# Shaping a minibinder against ZapA

ZapA is a bacterial cell division protein. This target comes from Eubacteriales and may represent a single domain. Its binding site is a largely helical stretch with a hydrophobic middle and polar, charged ends.

Target sequence: MNGKSNTQVLIGGKIFTMSGNENEEYLQKIAAYLNRKIAEIDQESVGRRMSADTKELMIQINIADDLMKERELSAQMETDLKQVREELNMTRQELAALQTRYEELTRRKKH

Starting minibinder, 84 residues: MPRRPLTPAERRRWRRYLREMLEVARALRARVPPGNAEPRAFIDAFIAAIQEALDDGDSTGVLRFLQPPGSPDAEDVLIKRFFQ

Computed backbone of the complex, before any changes:
């Protein structure tokens, strides 16, 4: 019990108790992110006029938007990595072909 | 509306985003209780905007939903948001 504790986080003016292993700093970072998203919506007059239920949907959509942006960046990095690997393989094939040609030319010159 | 046409790669990434967000929006829509008209109308409008972007290539509606607070110019929003 002493090595584990519940972490209390403040999200949107409400206190939540979260079962924490040892990473309270991580949970506080999550709460800070959520509070930033909430504050961003409340800065617009439209956000201030939204019902609580509609604002919840808007917050969820904004979080999903951040996730999709990160997924697209990750997918682009994977595509770039594949392209670099293909270029490397093509260069290795060209090197092997040149080495074979050099060995062939050296054999011909011995004779 | 971006000032320049999207590249084919950018267009593919944008369409992938739209399809994934449509799945999210539909899941959120399913959780709105019957009789809660305001959030239902909000999410239905968002779904319609995504469908319009997929069917007709007009992303104006989606970008209005996603526009950063206080942005005066939406012309670069798509490129800045997804391709910088």
């Amino acid at each position: 019990m002493n090595g584990k504790s519940n972490t209390q986080v403040l999200i949107g003016g409400k206190i939540f108790t979260m079962s924490g292993n040892e990473n309270e700093e991580y949970l506080q970072k999550i709460a800070a992110y959520l509070n930033r998203k909430i504050a961003e919506i409340d800065q617009e007059s439209v956000g201030r006029r939204m019902s609580a239920d509609t604002k919840e949907l808007m917050i969820q959509i904004n979080i999903a938007d951040d996730l999709m942006k990160e997924r697209e960046l990750s997918a682009q990095m994977e595509t770039d990595l594949k392209q670099v690997r293909e270029e490397l393989n093509m260069t290795r094939q060209e090197l092997a072909a040149l080495q074979t040609r050099y060995e062939e030319l050296t054999r011909r010159k011995k004779h | 509306m971006p000032r320049r046409p999207l590249t084919p790669a950018e267009r593919r990434r944008w369409r992938r985003y739209l399809r994934e967000m449509l799945e999210v929006a539909r899941a959120l829509r399913a959780r709105v209780p019957p009789g809660n008209a305001e959030p239902r109308a909000f999410i239905d409008a968002f779904i319609a905007a995504i469908q319009e972007a997929l069917d007709d290539g007009d992303s104006t509606g989606v970008l209005r939903f996603l526009q950063p607070p206080g942005s005066p110019d939406a012309e670069d929003v798509l490129i800045k948001r997804f391709f910088q």

Each round applies substitutions to the incumbent, the best binder so far. All structures and outcomes are model predictions, so experiments could tell a different story.

## The hydrophobic middle

Round 1. Binder L28 rests against target L57 and Q60, while binder F65 grazes target M58. Would L28M+F65W be a step backward?

Result: Yes, predicted binding worsens. Both new side chains reach target I61, while binder F42 loses it. That exchange does not clearly explain the decline.

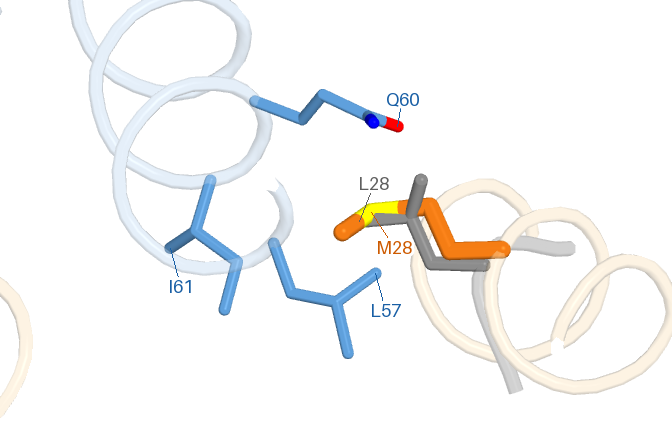
L28M beside target L57, Q60 and I61, with the old side chain gray, the new one orange and target residues blue. Here and below, any dashes link polar atoms that lie close in one sampled model; only those that persist from model to model count as bonds in the text.

Round 2. Binder L28 meets target L57 and Q60, and binder L66 meets target D65. If we make L28Y+L66R, do we lose affinity?

Result: Yes, modelled affinity falls. Y28 hydrogen-bonds to the target's Q60 backbone and reaches I61 but leaves L57, and R66 finds no lasting partner. Contacts elsewhere come and go, leaving the cause uncertain.

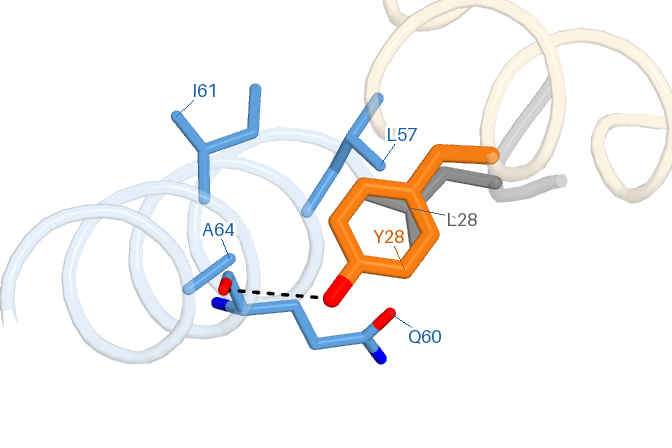
L28Y with target L57, Q60, I61 and A64.

## The binder's helices

Round 3. Binder Y17 and E38 hydrogen-bond to target D65 and S51, respectively, and Y17 and E20 lean on target M68. Does Y17G+E20R+E38D reduce affinity?

Result: Yes, predicted affinity drops sharply, with no reliable bound arrangement. Glycine removes a ring and can loosen a helix, arginine reverses a charge, and aspartate has less reach. Any could contribute.

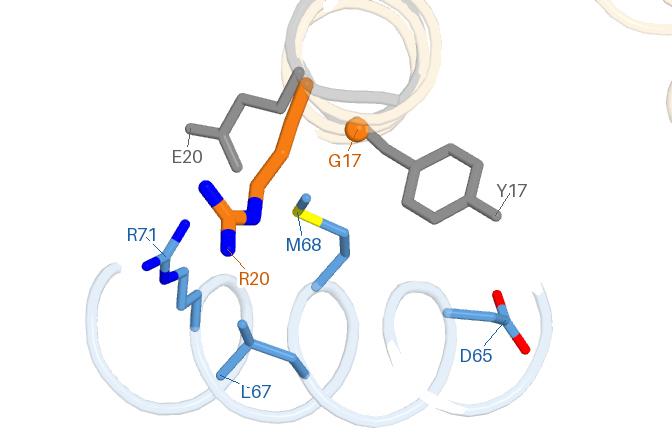
E20R and Y17G overlaid on the earlier pose, near target D65, M68 and R71.

Round 4. Binder E20 and P39 touch target M68 and D53, respectively, while binder V32 skims target L57. Is E20M+V32L+P39R stronger or weaker than the incumbent?

Result: Much weaker in the prediction, and its placement is uncertain. Losing proline's rigidity early in helix 2 is one possible cause.

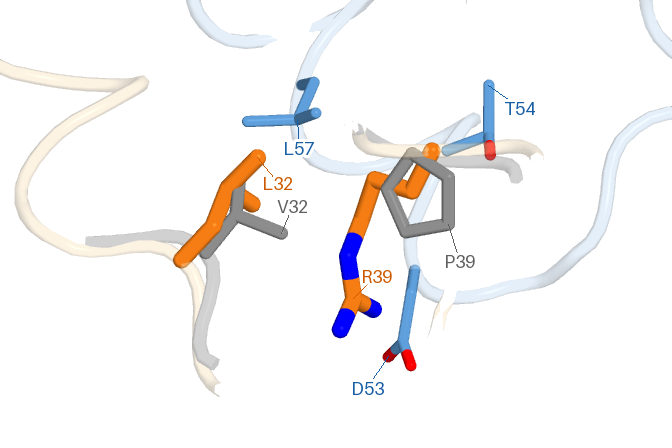
P39R and V32L overlaid on the earlier pose, near target D53, T54 and L57.

Round 5. Binder Y17 contacts target D65 and M68, L28 meets target L57 and Q60, and E38 bonds to target S51. Is binding preserved, improved or reduced following Y17H+L28I+E38Y?

Result: Predicted binding is greatly reduced, and no convincing complex forms. Tyrosine may fit poorly where glutamate met serine, although its effect is not isolated.

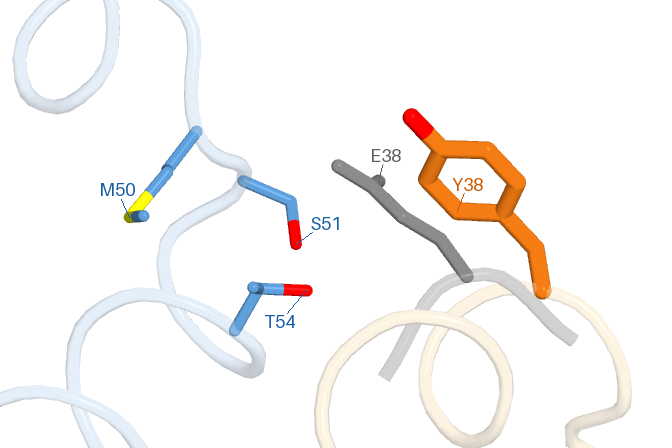
E38Y overlaid on the earlier pose, near target M50, S51 and T54.

## The strands and polar edges

Round 6. Binder V62, K80 and F83 have no sustained contact with the target. Would V62T+K80S+F83N set this binder back?

Result: No, it is a predicted step forward and becomes the incumbent. Of the new residues, only S80 even brushes the target, at K69. Elsewhere, binder L28 gains target I61, E38 settles against target S51, and the binder's D73 backbone bonds to target R49, while binder L66 leaves target D65. The benefit may therefore be indirect.

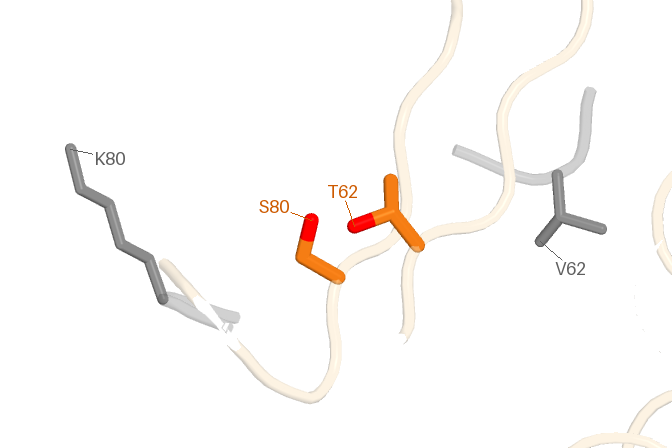
K80S and V62T, with the old binder overlaid on the new pose and no target residue near enough to draw.

Round 7. Binder Y17 hydrogen-bonds to target D65 and lies against M68, while binder V32 touches target L57. Do we lose affinity with Y17H+V32W?

Result: No, computed affinity is about the same, and the incumbent stays. H17 keeps tyrosine's contacts and adds target K69, suggesting that another polar ring can serve here. W32 only grazes target D53 and L57. Bonds gained around target K69 may offset those lost at E72 and S51.

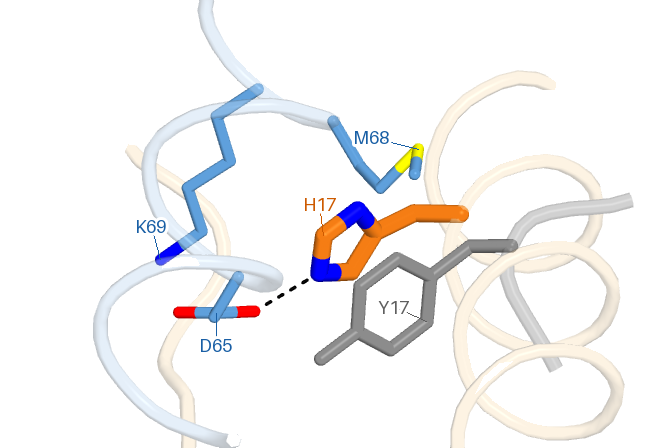
Y17H with target D65, M68 and K69.

Round 8. Binder E38 hydrogen-bonds to target S51's side chain and backbone, and binder D73's backbone bonds to target R49. Does E38M+D73L reduce affinity?

Result: Yes, predicted affinity falls steeply, with no dependable docking. Methionine cannot reproduce glutamate's hydrogen bonds, a plausible cost, though leucine may also contribute.

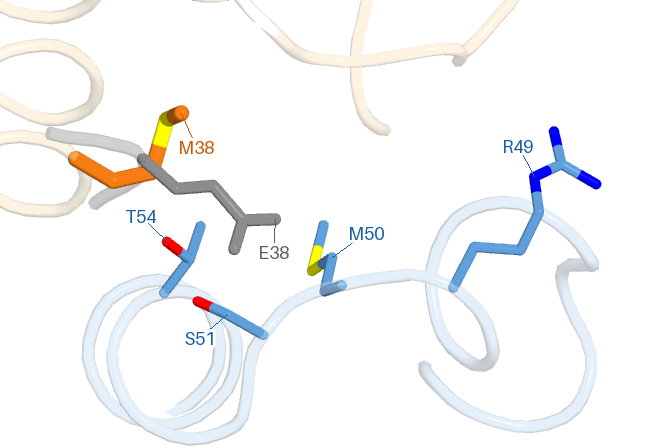
E38M with target R49, M50, S51 and T54.

Round 9. Binder I43 skims target L57 and I61, I79 rests on target M58, and R81 contacts target M68 and K69. Is I43H+I79S+R81K a stronger or weaker binder?

Result: Far weaker, as modelled, with no trustworthy placement. Replacing isoleucines with polar residues probably costs hydrophobic packing, at the interface or within the binder.

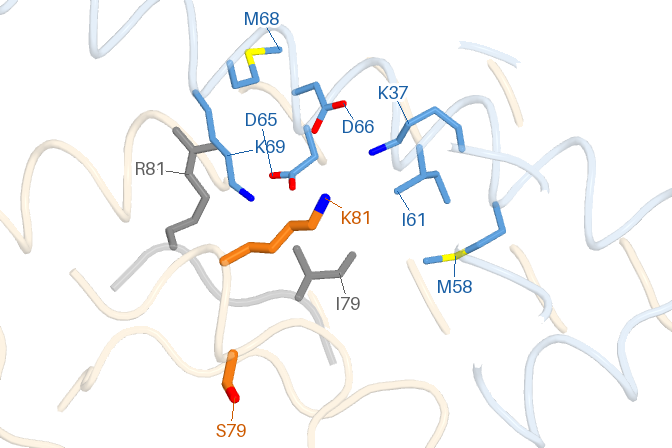
R81K and I79S overlaid on the earlier pose, near target M58, I61, M68 and K69.

## Helix 1 and its neighbours

Round 10. Binder E20 and M21 touch target M68 and A64, respectively, and binder I43 brushes target L57 and I61. Does E20K+M21F+I43D preserve, improve or reduce binding?

Result: It greatly reduces predicted binding and leaves the complex unresolved. Aspartate near hydrophobic residues may be costly, as may a rigid ring replacing flexible methionine.

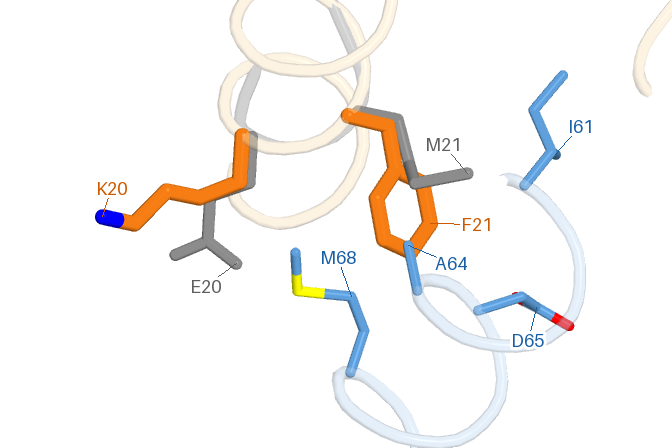
M21F and E20K overlaid on the earlier pose, near target A64, D65 and M68.

Round 11. Binder Y17 engages target D65 and M68, while binder P68 just reaches target R49. Would Y17M+P68E be a step backward?

Result: Yes, predicted binding worsens greatly, without a credible bound position. Methionine lacks the hydrogen-bond donor that tyrosine and histidine share, which may matter. Removing proline could also loosen the loop.

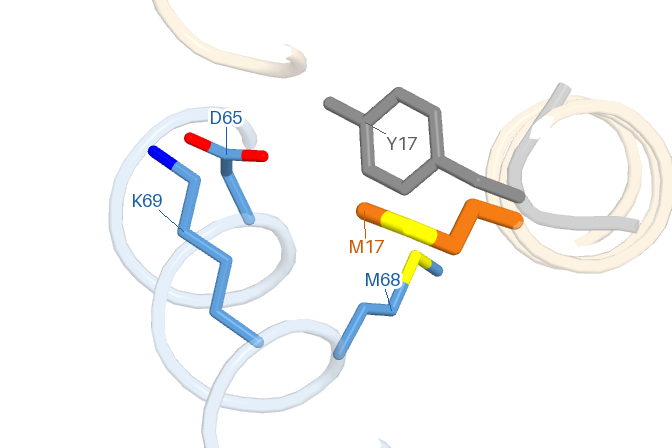
Y17M with target D65, M68 and K69.

Round 12. Binder V24, E38 and I79 contact target A64, S51 and M58, respectively. If we make V24N+E38K+I79K, do we lose affinity?

Result: Yes, expected affinity plunges, and no clear binding mode emerges. Polar groups at hydrophobic contacts and a reversed charge beside target S51 are all plausible causes.

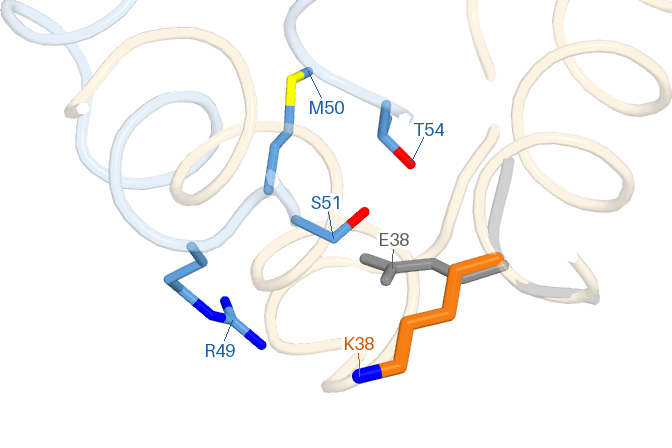
E38K overlaid on the earlier pose, near target R49, S51 and T54.

Round 13. Binder E20 lies against target M68, and binder E38 hydrogen-bonds to target S51. Does E20F+E38I reduce affinity?

Result: Yes, by a large predicted margin, with the docking uncertain. Isoleucine's side chain cannot accept hydrogen bonds, which may explain the loss, but phenylalanine could share responsibility.

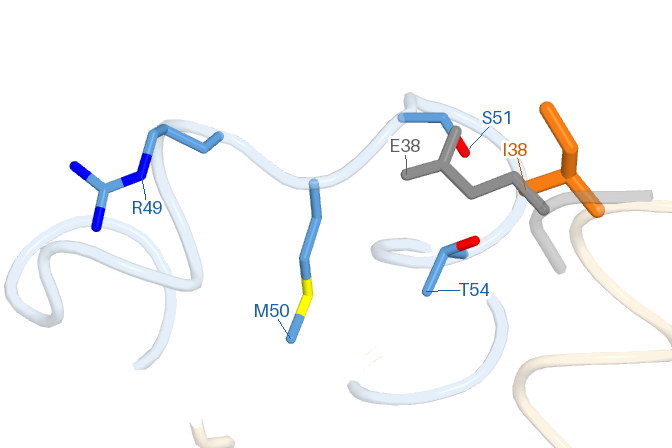
E38I with target R49, M50, S51 and T54.

## The target's loop and flanking helices

Round 14. Binder Q67 grazes target V46, and binder D73 bonds through its backbone to target R49. Is Q67W+D73Q stronger or weaker than the incumbent?

Result: Stronger in the prediction, so both substitutions carry forward. W67 nestles against target V46 and M50, while Q73 keeps the backbone bond. Binder E38 adds a hydrogen bond to target T54, and S80 bonds to target D65 and K69, although binder L28 and F42 leave target I61. Tryptophan's broad ring plausibly helps by covering hydrophobic surface, but neither substitution is tested alone.

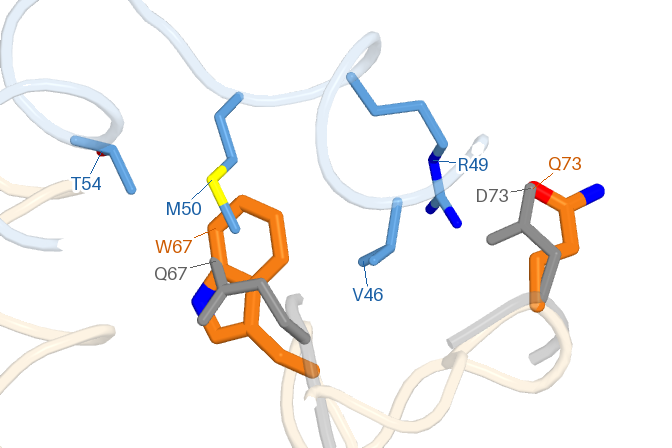
Q67W and D73Q with target V46, R49, M50 and T54.

Round 15. Binder L28 touches target Q60, and binder E38 now bonds to target S51 and T54. Is binding preserved, improved or reduced following L28N+E38F?

Result: Computed binding is much reduced, with no well-defined complex. Asparagine offers less nonpolar surface and phenylalanine cannot replace glutamate's bonds, so both may be mismatched.

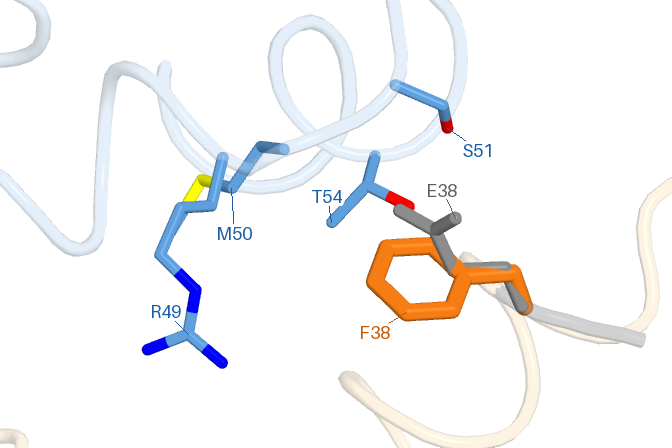
E38F overlaid on the earlier pose, near target M50, S51 and T54.

Round 16. Binder V24 and L28 meet target A64 and Q60, respectively, while binder L78 skims target M58. Would V24N+L28D+L78R be a step backward?

Result: Yes, predicted binding is far worse. The binder shifts, none of the new residues holds a contact, and binder M21 and I79 lose their packing. The hydrophobic middle probably offers these polar groups little compensation for shedding water.

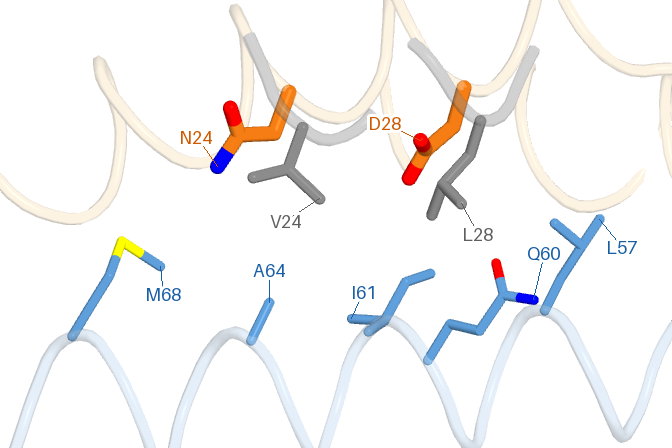
L28D and V24N with target L57, Q60, I61 and A64.

Round 17. Binder E20 touches target M68, P39 meets target D53 and L57, and Q73's backbone bonds to target R49. Does making E20K+P39R+Q73M cost affinity?

Result: Yes, modelled affinity falls heavily, and the binder cannot be reliably placed. P39R again accompanies a large loss, hinting that compact proline suits this spot, though both such variants also replace E20.

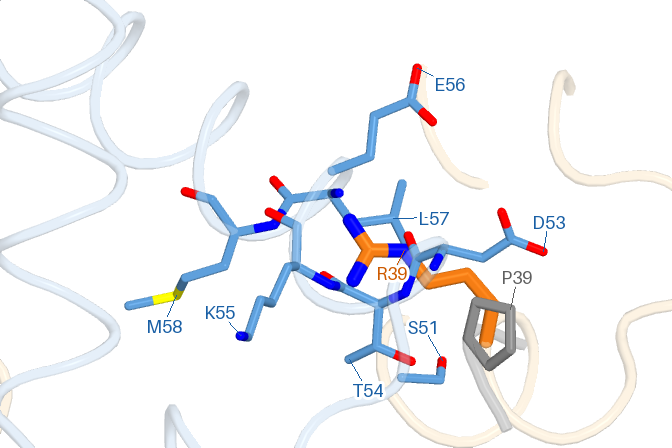
P39R overlaid on the earlier pose, near target D53, T54 and L57.

Round 18. Binder F46 touches target I61, and Q73's backbone bonds to target R49. Binder E75 hydrogen-bonds to target S45, rests on V46 and forms a salt bridge with R49. Does F46W+Q73W+E75R reduce affinity?

Result: Yes, predicted affinity is far lower. W46 keeps target I61 and W73 lies against target R49 without the backbone bond, but R75 holds none of glutamate's contacts. Binder I79 also leaves target M58. Repulsion between R75 and target R49 is a likely contributor.

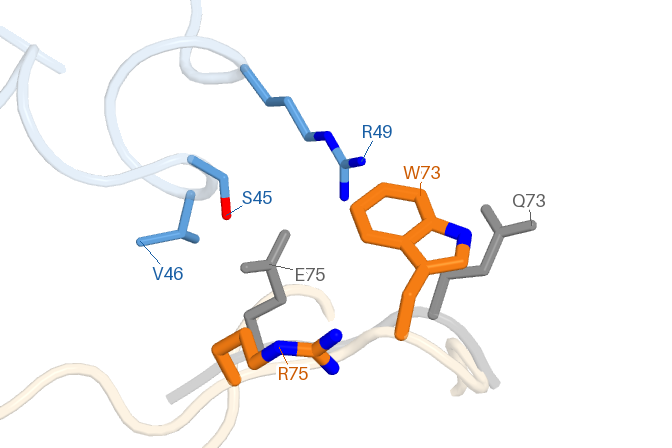
E75R and Q73W with target S45, V46 and R49.

Round 19. Binder R16 forms a salt bridge with target E72, F42 covers target M50, T54, L57 and M58, and F46 meets target I61. Is R16F+F42R+F46G a stronger or weaker binder?

Result: Much weaker by prediction, with no settled binding mode. Removing the central aromatic rings along with a charge pair probably strips away too much of the interface.

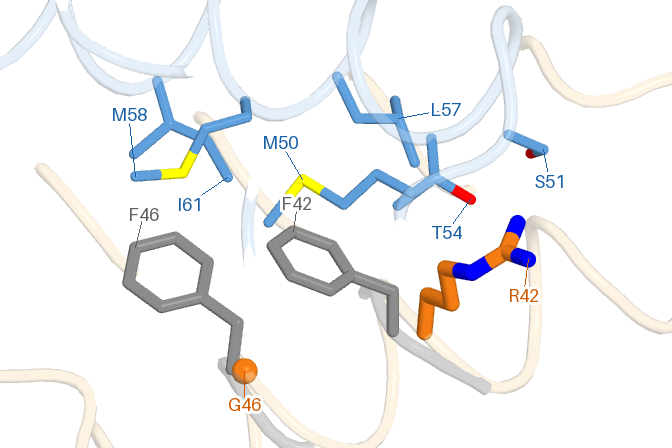
F42R and F46G overlaid on the earlier pose, near target M50, L57, M58 and I61.

## The whole interface

The best design comes from round 14 and carries V62T+Q67W+D73Q+K80S+F83N. It is predicted to bind far better than the start, with a confidently modelled interface.

Final sequence: MPRRPLTPAERRRWRRYLREMLEVARALRARVPPGNAEPRAFIDAFIAAIQEALDDGDSTGTLRFLWPPGSPQAEDVLISRFNQ

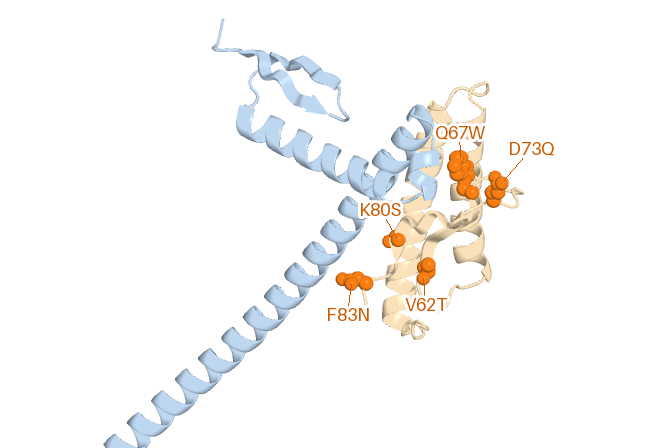
The final complex, with the target pale blue, the binder pale orange and side chains that differ from the start as orange spheres.

Every round combines substitutions, so what ZapA wants at any single position is an inference. In the middle of the site, the predictions favor hydrophobic binder residues: M21, V24 and L28 along target A64 and Q60, and F42, F46 and I79 over target L57, M58 and I61. An aromatic side chain at binder position 67 extends that cover to target V46 and M50, while compact P39 fits against target D53 and L57.

At the edges, they favor matched polar partners. These are glutamate at binder position 38 for target S51 and T54, glutamate at 75 for target S45 and R49, and a hydrogen-bonding ring, tyrosine or histidine, at 17 for target D65. The best design also offers small, polar S80 to target D65 and K69, and R13 and R16 to target E72.

The predictions argue against putting charged or polar groups into the hydrophobic middle, or a positive charge opposite target R49. They also favor leaving binder E20, L28, E38 and P39 in place, since every variant that replaces any of them is modelled to bind more weakly.